# Shaping a nanobody against a GH18 protein

The target is a legume protein containing a GH18 domain, a fold best known from chitinases. The site combines a helix with nearby strands and loops, and the binder is a nanobody of 126 residues. Every structure and binding outcome here comes from computational prediction rather than measurement.

Target sequence: MYSDNFAYCIGKVIDYLQTTISGLVVSIAPSDPVLSHYKQLFKANPNRIHWVNYQYYDQKVPSTHEFVNLHKTLIDTFGVDKLLAGFSTDPNDKGNISLEIFVEGVLQLIASGSLAGIFVSDAQSSRLIEPPLYVEKKAQEILTGSH

Starting nanobody: QVQLVESGGGSVQAGGSLRLSCAASGNITANMTPGWFRQAPGKEREGVAALFDNFGFTYYADSVKGRFTVSLDNAKNTVYLQMNSLKPEDTALYYCAALTIPAVPDNGYGMTVGYWGQGTQVTVSA

Co-folded model of the target and the binder:
């Protein structure tokens, strides 16, 4: 369970990195179990977070209709211009959203102007870019490790 | 920066064929997912066909399966939509679009929607 301090603590890490790294691009990768904490983080830092990569492969998405509706709901929080639809080709992530559902839903969202883009993770490239990947990894260690 | 220009639209009788072209001013190949969309009068825009080469997957809407073929010519930096056995219901403004990868490292790839062509009209008379 993520702590109530998540948004504040990660926000301070973003502040530090932005003062030490020129041209920093920050992305976050929320998933269903931790979505509320990432919503708080984004609300506190909307202009400092460039991309929101929602990990649809971490929850059951059994239909294109459900995928499209979930994405549109998330737009209310993260904004249509920053919300990426996340998919994984990593064999360890299979089973929660089919490729067919993902592709069909992506095309519907593109057609209606409701998709900023997609992000595809694979077995060789399962990490986000530095330092956004470092920030998310540290946050997940805090929340899952109960430190 | 990528610019997309559609061409090849026109009027044809039902049962006829047309080939649409989408020429890109930038490199359309390794970092793009090209697709075709259409908007009929009074309807919302819909996806028609798309090449998801990164997944080894080609999408076709059910209404066009077996009649339309999307392809990519890397040498000409051009995406095609071959439309056969055309029906009046295929009458629409046809757009090509591309998802492009922003400058993202090798540990994954993001694709953003940022490029639409102007559209090319296809009219199929009964």
């Amino acid at each position: 369970m993520y702590s109530d301090n998540f948004a504040y603590c990660i926000g301070k890490v973003i502040d530090y990195l932005q003062t030490t790294i020129s041209g920093l691009v920050v992305s976050i990768a929320p998933s269903d179990p931790v979505l509320s904490h990432y919503k708080q983080l984004f609300k506190a830092n909307p202009n400092r977070i460039h991309w929101v990569n929602y990990q649809y492969y971490d929850q059951k998405v059994p239909s294109t209709h459900e995928f499209v509706n979930l994405h549109k709901t998330l737009i209310d929080t993260f904004g249509v211009d920053k919300l990426l639809a996340g998919f994984s080709t990593d064999p360890n992530d299979k089973g929660n959203i089919s490729l067919e559902i993902f592709v069909e839903g992506v095309l519907q969202l593109i057609a209606s102007g409701s998709l900023a883009g997609i992000f595809v993770s694979d077995a060789q490239s399962s990490r986000l870019i530095e330092p956004p990947l470092y920030v998310e990894k540290k946050a997940q260690e805090i929340l899952t490790g109960s430190h | 920066q990528v610019q997309l220009v559609e061409s090849g639209g026109g009027s044809v009788q039902a049962g006829g064929s047309l080939r649409l072209s989408c020429a890109a001013s930038g490199n359309i190949t390794a970092n793009m997912t090209p697709g075709w969309f259409r908007q009929a009068p009074g309807k919302e825009r819909e996806g028609v066909a798309a090449l998801f080469d990164n997944f080894g997957f080609t999408y076709y809407a059910d209404s066009v399966k077996g009649r339309f073929t999307v392809s990519l010519d890397n040498a000409k930096n051009t995406v095609y939509l071959q439309m056969n056995s055309l029906k009046p219901e295929d009458t629409a403004l046809y757009y090509c679009a591309a998802l492009t990868i922003p400058a993202v490292p090798d540990n994954g790839y993001g694709m953003t929607v940022g490029y639409w062509g102007q559209g090319t009209q296809v009219t199929v008379s009964a």

At the start, the binder's framework and CDR2 loop cover the target helix around Val103, Leu107 and Ile110. Its CDR3 loop forms backbone hydrogen bonds with target Ala116, Ile118 and Val120. Numbering is sequential along each chain, not by antibody convention. Replacements are always in the binder, and each candidate builds on the running best.

## 1. Positions 52, 55 and 109

The first candidate has leucine in place of Phe52, glutamate in place of Phe55 and glycine in place of Tyr109. Phe52 touches target Val103 and Leu107, Phe55 sits among target Phe87, Leu99 and Phe102, and Tyr109 lies against target Val120.

Should the binder carry all three, its predicted affinity falls sharply, and no reliable pose emerges. Stripping three rings from hydrophobic surfaces is a likely cause, though their effects cannot be separated.

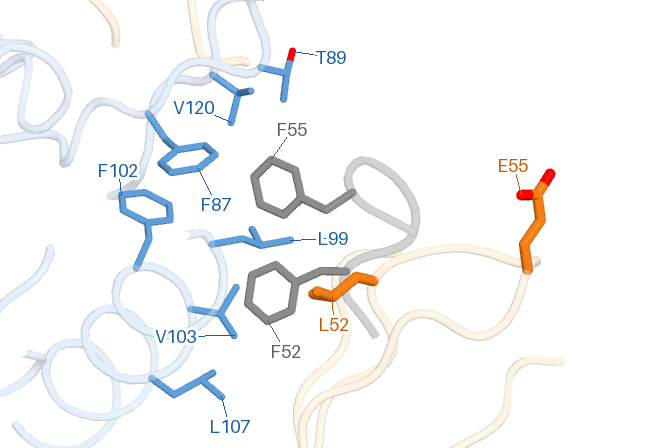
Glu55 and Leu52 are overlaid on the earlier pose near target Phe87 and Leu107, with old side chains gray, new ones orange and target residues blue. Only one of the repeated predictions is pictured each time, with dashes for its possible hydrogen bonds; the text goes by what most predictions agree on, which may be fewer bonds.

## 2. Position 57

Tyrosine in place of Phe57 adds a hydroxyl to a ring touching target Leu99 and Val103.

With it in place, the binder is predicted to bind better, and this becomes the running best. Tyr57 keeps both contacts and reaches target Glu100, while binder Pro102 now meets target Trp51. Tyrosine plausibly suits this border between greasy and polar surface.

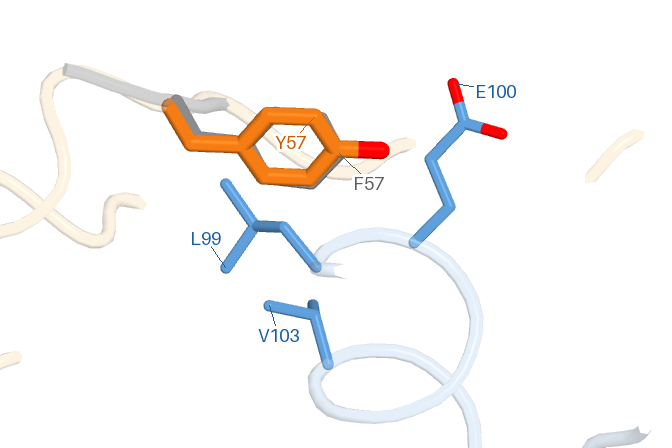
Tyrosine replaces Phe57 beside target Leu99, Glu100 and Val103.

## 3. Positions 107, 109 and 111

Next come leucine in place of Asn107, aspartate in place of Tyr109 and arginine in place of Met111. Asn107 only brushes the target, while the other two pair with target Val120 and Ile118, respectively.

Adding these is expected to make binding much weaker. The binder has no trustworthy placement, perhaps because two charges now face a hydrophobic strand.

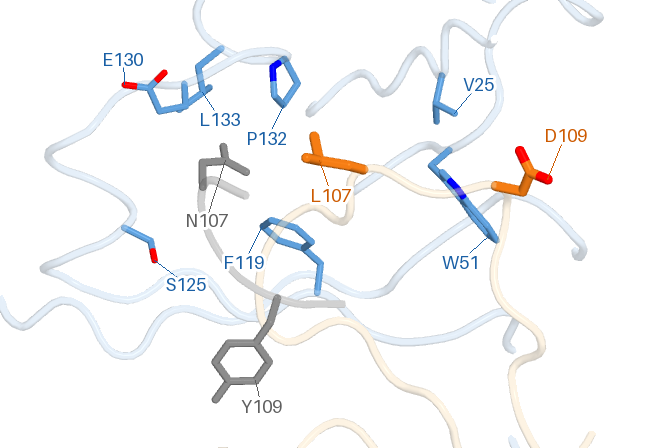
Leu107 and Asp109 are overlaid on the earlier pose near target Phe119, Ser125 and Pro132.

## 4. Positions 55, 59 and 109

This candidate puts valine in place of Phe55 and leucine in place of both Tyr59 and Tyr109. Phe55 and Tyr109 share target Val120, and Tyr59 spans target Val103, Glu104 and Leu107.

Following these replacements, the binder is predicted to bind far less tightly, with no dependable pose. All three new residues are hydrophobic, so size or shape may matter somewhere in this set.

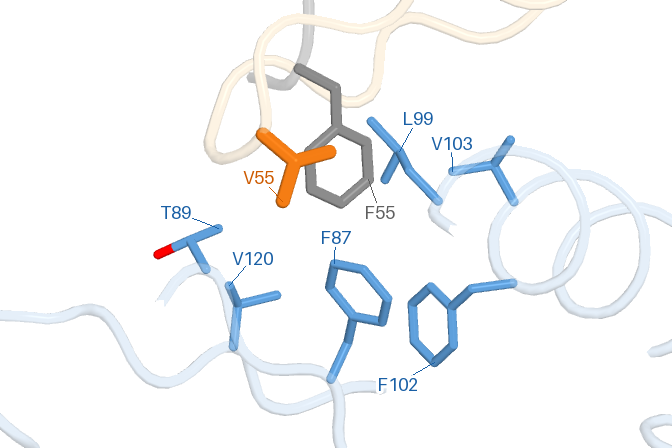
Valine replaces Phe55 near target Phe87, Leu99 and Phe102.

## 5. Position 50

Arginine in place of Ala50 changes a small residue resting on target Leu107.

This variant's modelled binding falls far short of the running best, and its position is unresolved. A long, charged side chain probably finds neither room nor a polar partner here.

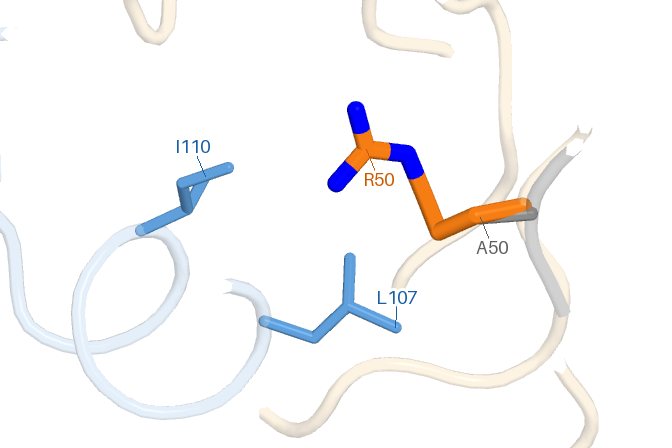
Arginine in place of Ala50 is overlaid on the earlier pose beside target Leu107 and Ile110.

## 6. Positions 59, 111 and 112

Here the binder takes asparagine in place of Tyr59, tyrosine in place of Met111 and leucine in place of Thr112. Tyr59 lies on the target helix, Met111 on target Ile118, and Thr112 on target Trp51, Ala116 and Gly117.

In the modelled complex, the combination is roughly affinity-neutral and is not kept. Tyr111 preserves the backbone bond and adds target Val120, but Asn59 loses target Glu104 and Leu112 retains only target Trp51. Gains and losses may cancel.

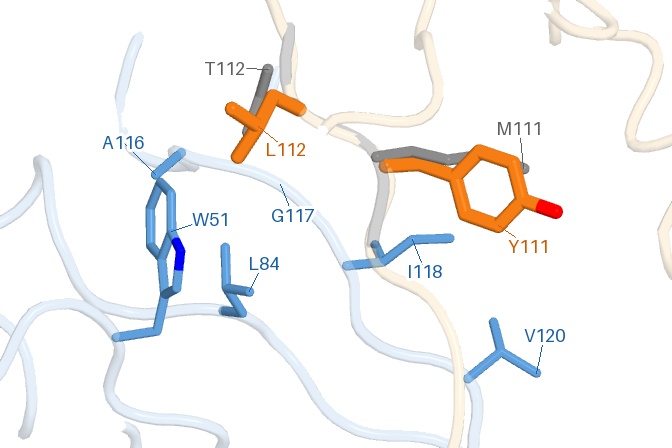
Leu112 and Tyr111 replace threonine and methionine near target Trp51, Ile118 and Val120.

## 7. Positions 59, 109 and 111

Asparagine in place of Tyr59 returns, with alanine in place of Tyr109 and leucine in place of Met111. The original residues touch the target's helix, Val120 and Ile118, respectively.

Should the binder carry this set, its computed affinity falls. Both backbone bonds survive, but packing against target Val120 and Glu104 goes. Since Asn59 also appears in the neutral candidate, the missing Tyr109 ring is a reasonable suspect.

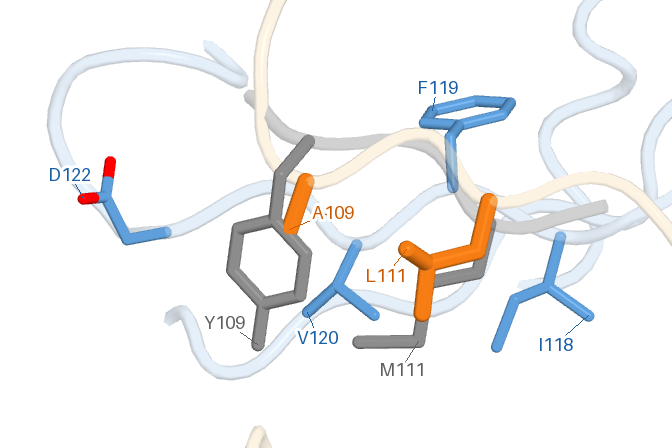
Ala109 and Leu111 replace tyrosine and methionine along target Ile118, Phe119 and Val120.

## 8. Positions 104, 105 and 110

CDR3 receives leucine in place of Val104, glycine in place of Pro105 and tyrosine in place of Gly110. Val104 rests on target Phe119, which the other two merely graze.

With these in place, predicted binding improves, and all three carry forward. Tyr110 reaches target Trp51, Leu84 and Phe119. Leu104 makes no lasting contact, and the contacts gained in candidate 2 disappear. A ring where there was no side chain may outweigh those losses, although altered loop flexibility could contribute.

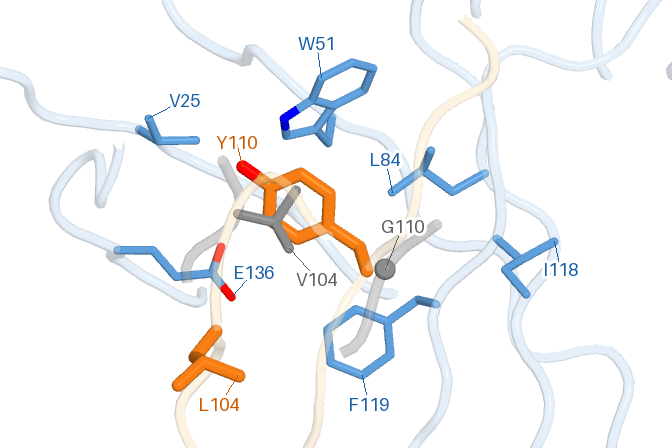
Tyr110 and Leu104 replace glycine and valine, shown with target Trp51, Leu84 and Phe119.

## 9. Positions 106, 110 and 113

This candidate has proline in place of Asp106, phenylalanine in place of Tyr110 and histidine in place of Val113. Asp106 has no stable partner, and Tyr110 covers the patch just described. Val113 touches target Ile110 and bonds to the backbone of target Ala116.

Adding these is expected to weaken binding. Pro106 only skims the surface, Phe110 keeps just target Phe119, and His113 loses both the packing and the bond. Either of the last two could explain the decline.

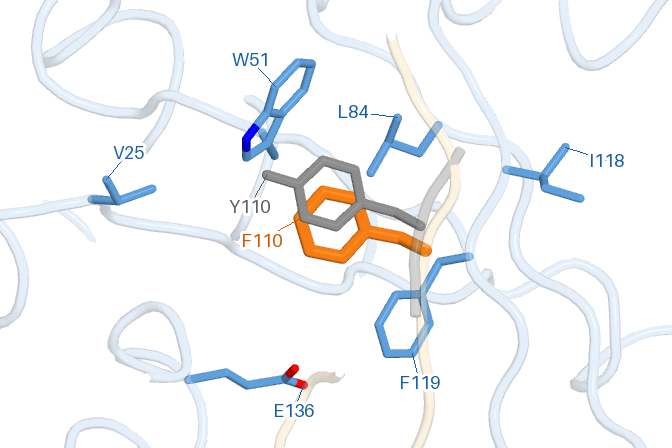
Phenylalanine replaces Tyr110 near target Trp51, Leu84 and Phe119.

## 10. Positions 29, 50 and 52

Now come glutamine in place of Thr29, valine in place of Ala50 and leucine in place of Phe52. Thr29 grazes target Leu143. The others touch target Leu107, with Phe52 also on target Val103.

Following these replacements, the binder is predicted to hold less tightly. Val50 still meets target Leu107, but Leu52 does not, and binder Phe55 shifts off target Phe102 and Val103. CDR2 seems to fit the helix less snugly.

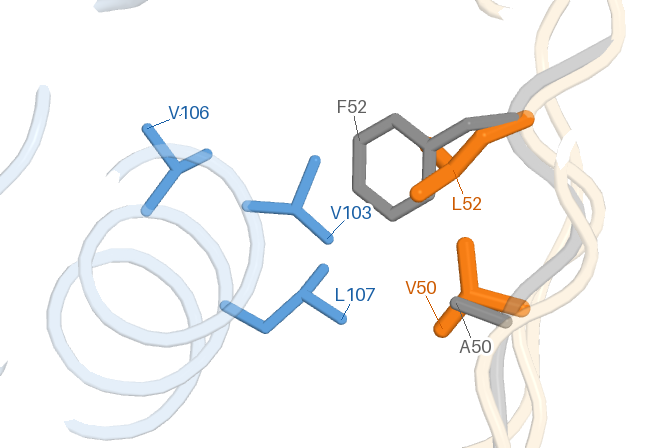
Leu52 and Val50 replace phenylalanine and alanine beside target Val103, Val106 and Leu107.

## 11. Positions 55, 102 and 112

The binder takes isoleucine in place of both Phe55 and Pro102, plus leucine in place of Thr112. Phe55 fills its broad hydrophobic patch, Pro102 brushes target Ala139 and Leu143, and Thr112 touches target Trp51.

This variant's predicted binding outperforms the running best, and all three replacements stay. Ile55 keeps only target Leu99, but binder Ile102, Ala103 and Leu112 gather around target Trp51. Binder Tyr110 gains a hydrogen bond to target Ser27, and binder Tyr57 regains target Glu100. Together these gains may repay the lost ring.

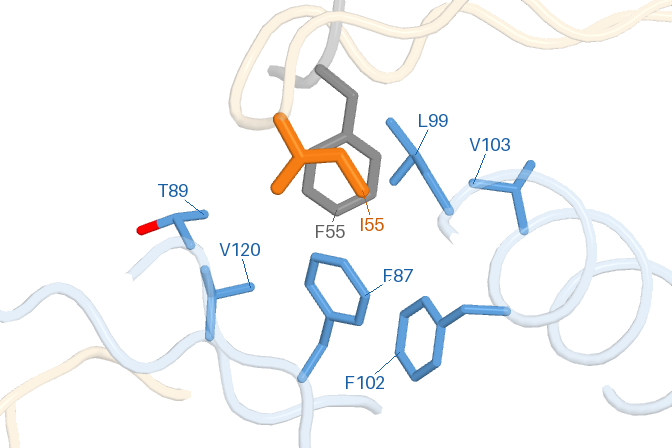
Isoleucine replaces Phe55 near target Phe87, Leu99 and Phe102.

## 12. Position 28

Leucine in place of Ile28 alters a CDR1 residue with no persistent target contact.

In the modelled complex, this is essentially affinity-neutral and is not kept. Leu28 makes no lasting contact either, which probably explains the result.

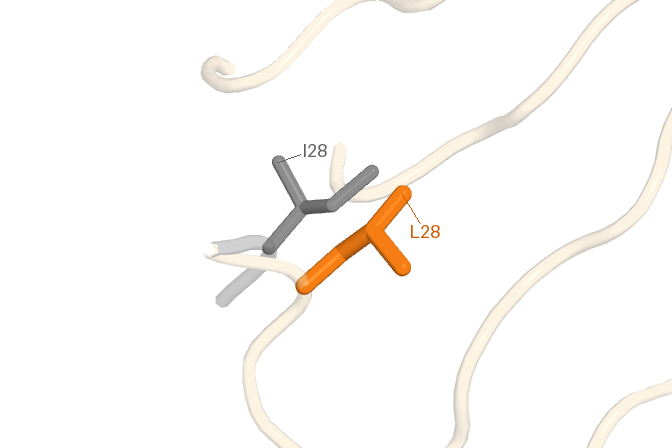
Leucine replaces Ile28, with no target residue close enough to draw.

## 13. Position 106

Isoleucine in place of Asp106 removes a negative charge that lightly touches target Glu136.

Should the binder carry it, predicted affinity holds about steady, so Asp106 stays. Ile106 grazes target Ser125, Ile129 and Glu136, and binder Asn107 settles against target Ser125. These contacts appear too peripheral to matter much.

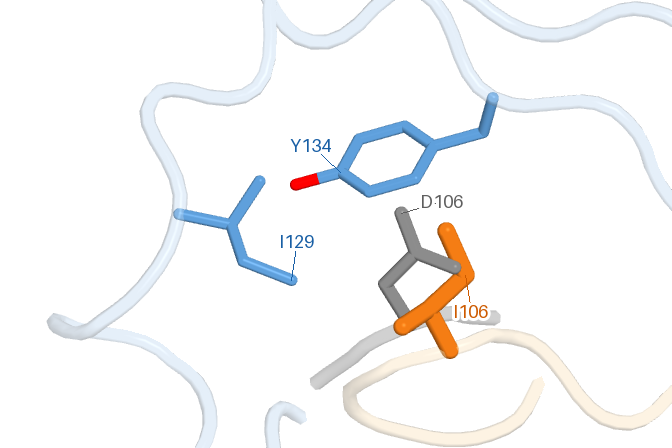
Isoleucine replaces Asp106 near target Ile129 and Tyr134.

## 14. Positions 53, 58 and 106

Isoleucine in place of Asp106, beside target Glu136, now joins threonine in place of Asp53 and isoleucine in place of Thr58. Neither CDR2 residue consistently touches the target.

With these in place, the binder is predicted to bind about the same, and the running best stands. Positions 53 and 58 remain uninvolved. Ile106 forms a backbone hydrogen bond to target Glu136, with no evident benefit.

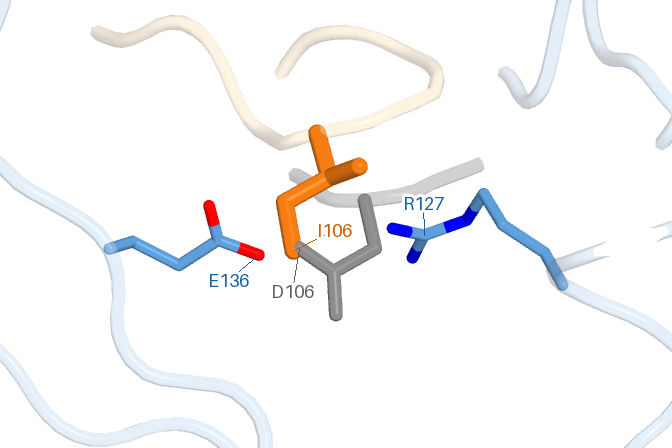
Isoleucine replaces Asp106 near target Arg127 and Glu136.

## 15. Position 111

Arginine in place of Met111 comes alone this time. The methionine lies against target Ile118 and pairs with its backbone.

Adding arginine is expected to make binding far weaker, and no convincing pose remains. Candidates with tyrosine or leucine here keep their pose, so burying a charge is a likelier problem than bulk alone.

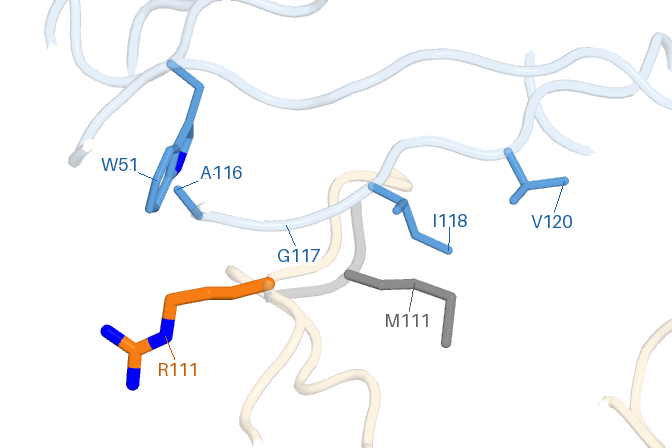
Arginine replaces Met111 near target Trp51, Ile118 and Val120.

## 16. Positions 103, 104 and 111

This candidate combines arginine in place of both Ala103 and Met111 with isoleucine in place of Leu104. Ala103 touches target Trp51, Met111 holds target Ile118, and Leu104 has no regular partner.

Following these replacements, the binder is predicted to bind far less tightly and cannot be placed reliably. Arg111 does that by itself, so little can be said about its companions.

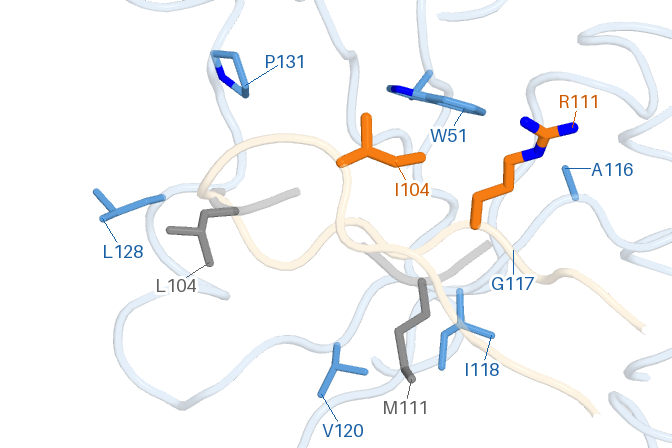
Arg111 and Ile104 replace methionine and leucine, shown with target Trp51, Ile118 and Leu128.

## What this target wants

The overall best is candidate 11, predicted to bind far better than the start. It carries Ile55, Tyr57, Ile102, Leu104, Gly105, Tyr110 and Leu112.

Final nanobody: QVQLVESGGGSVQAGGSLRLSCAASGNITANMTPGWFRQAPGKEREGVAALFDNIGYTYYADSVKGRFTVSLDNAKNTVYLQMNSLKPEDTALYYCAALTIIALGDNGYYMLVGYWGQGTQVTVSA

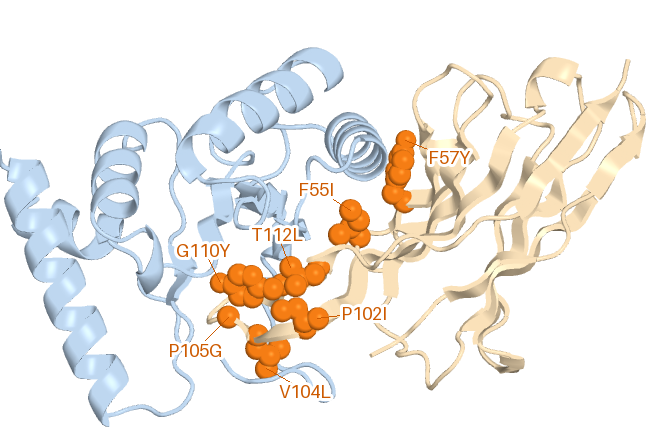
The final complex shows the target in pale blue and the binder in pale orange, with side chains that differ from the start as orange spheres.

Against the target helix, the predictions favor a close, largely hydrophobic cover: small Ala50 and aromatic Phe52, Tyr57 and Tyr59 on the binder, backed by its unchanged framework residues Phe37 and Trp116. Binder position 55 can take isoleucine, at least alongside the CDR3 replacements.

Along the target strand, they favor backbone pairing through binder Tyr109, Met111 and Val113, whose uncharged side chains also pack against the target. Binder Tyr110 combines aromatic packing with hydrogen bonds to target Ser27 and Glu136, while nonpolar residues at binder positions 102, 103 and 112 surround target Trp51.

The clearest thing to avoid is arginine at binder position 50 or 111. Shrinking binder Phe52 or Tyr109, or using Phe110 with His113, also looks unfavorable, though that evidence comes only from combined replacements. The changes tried at binder positions 28, 53 and 58, and isoleucine at 106, leave predicted binding about where it was.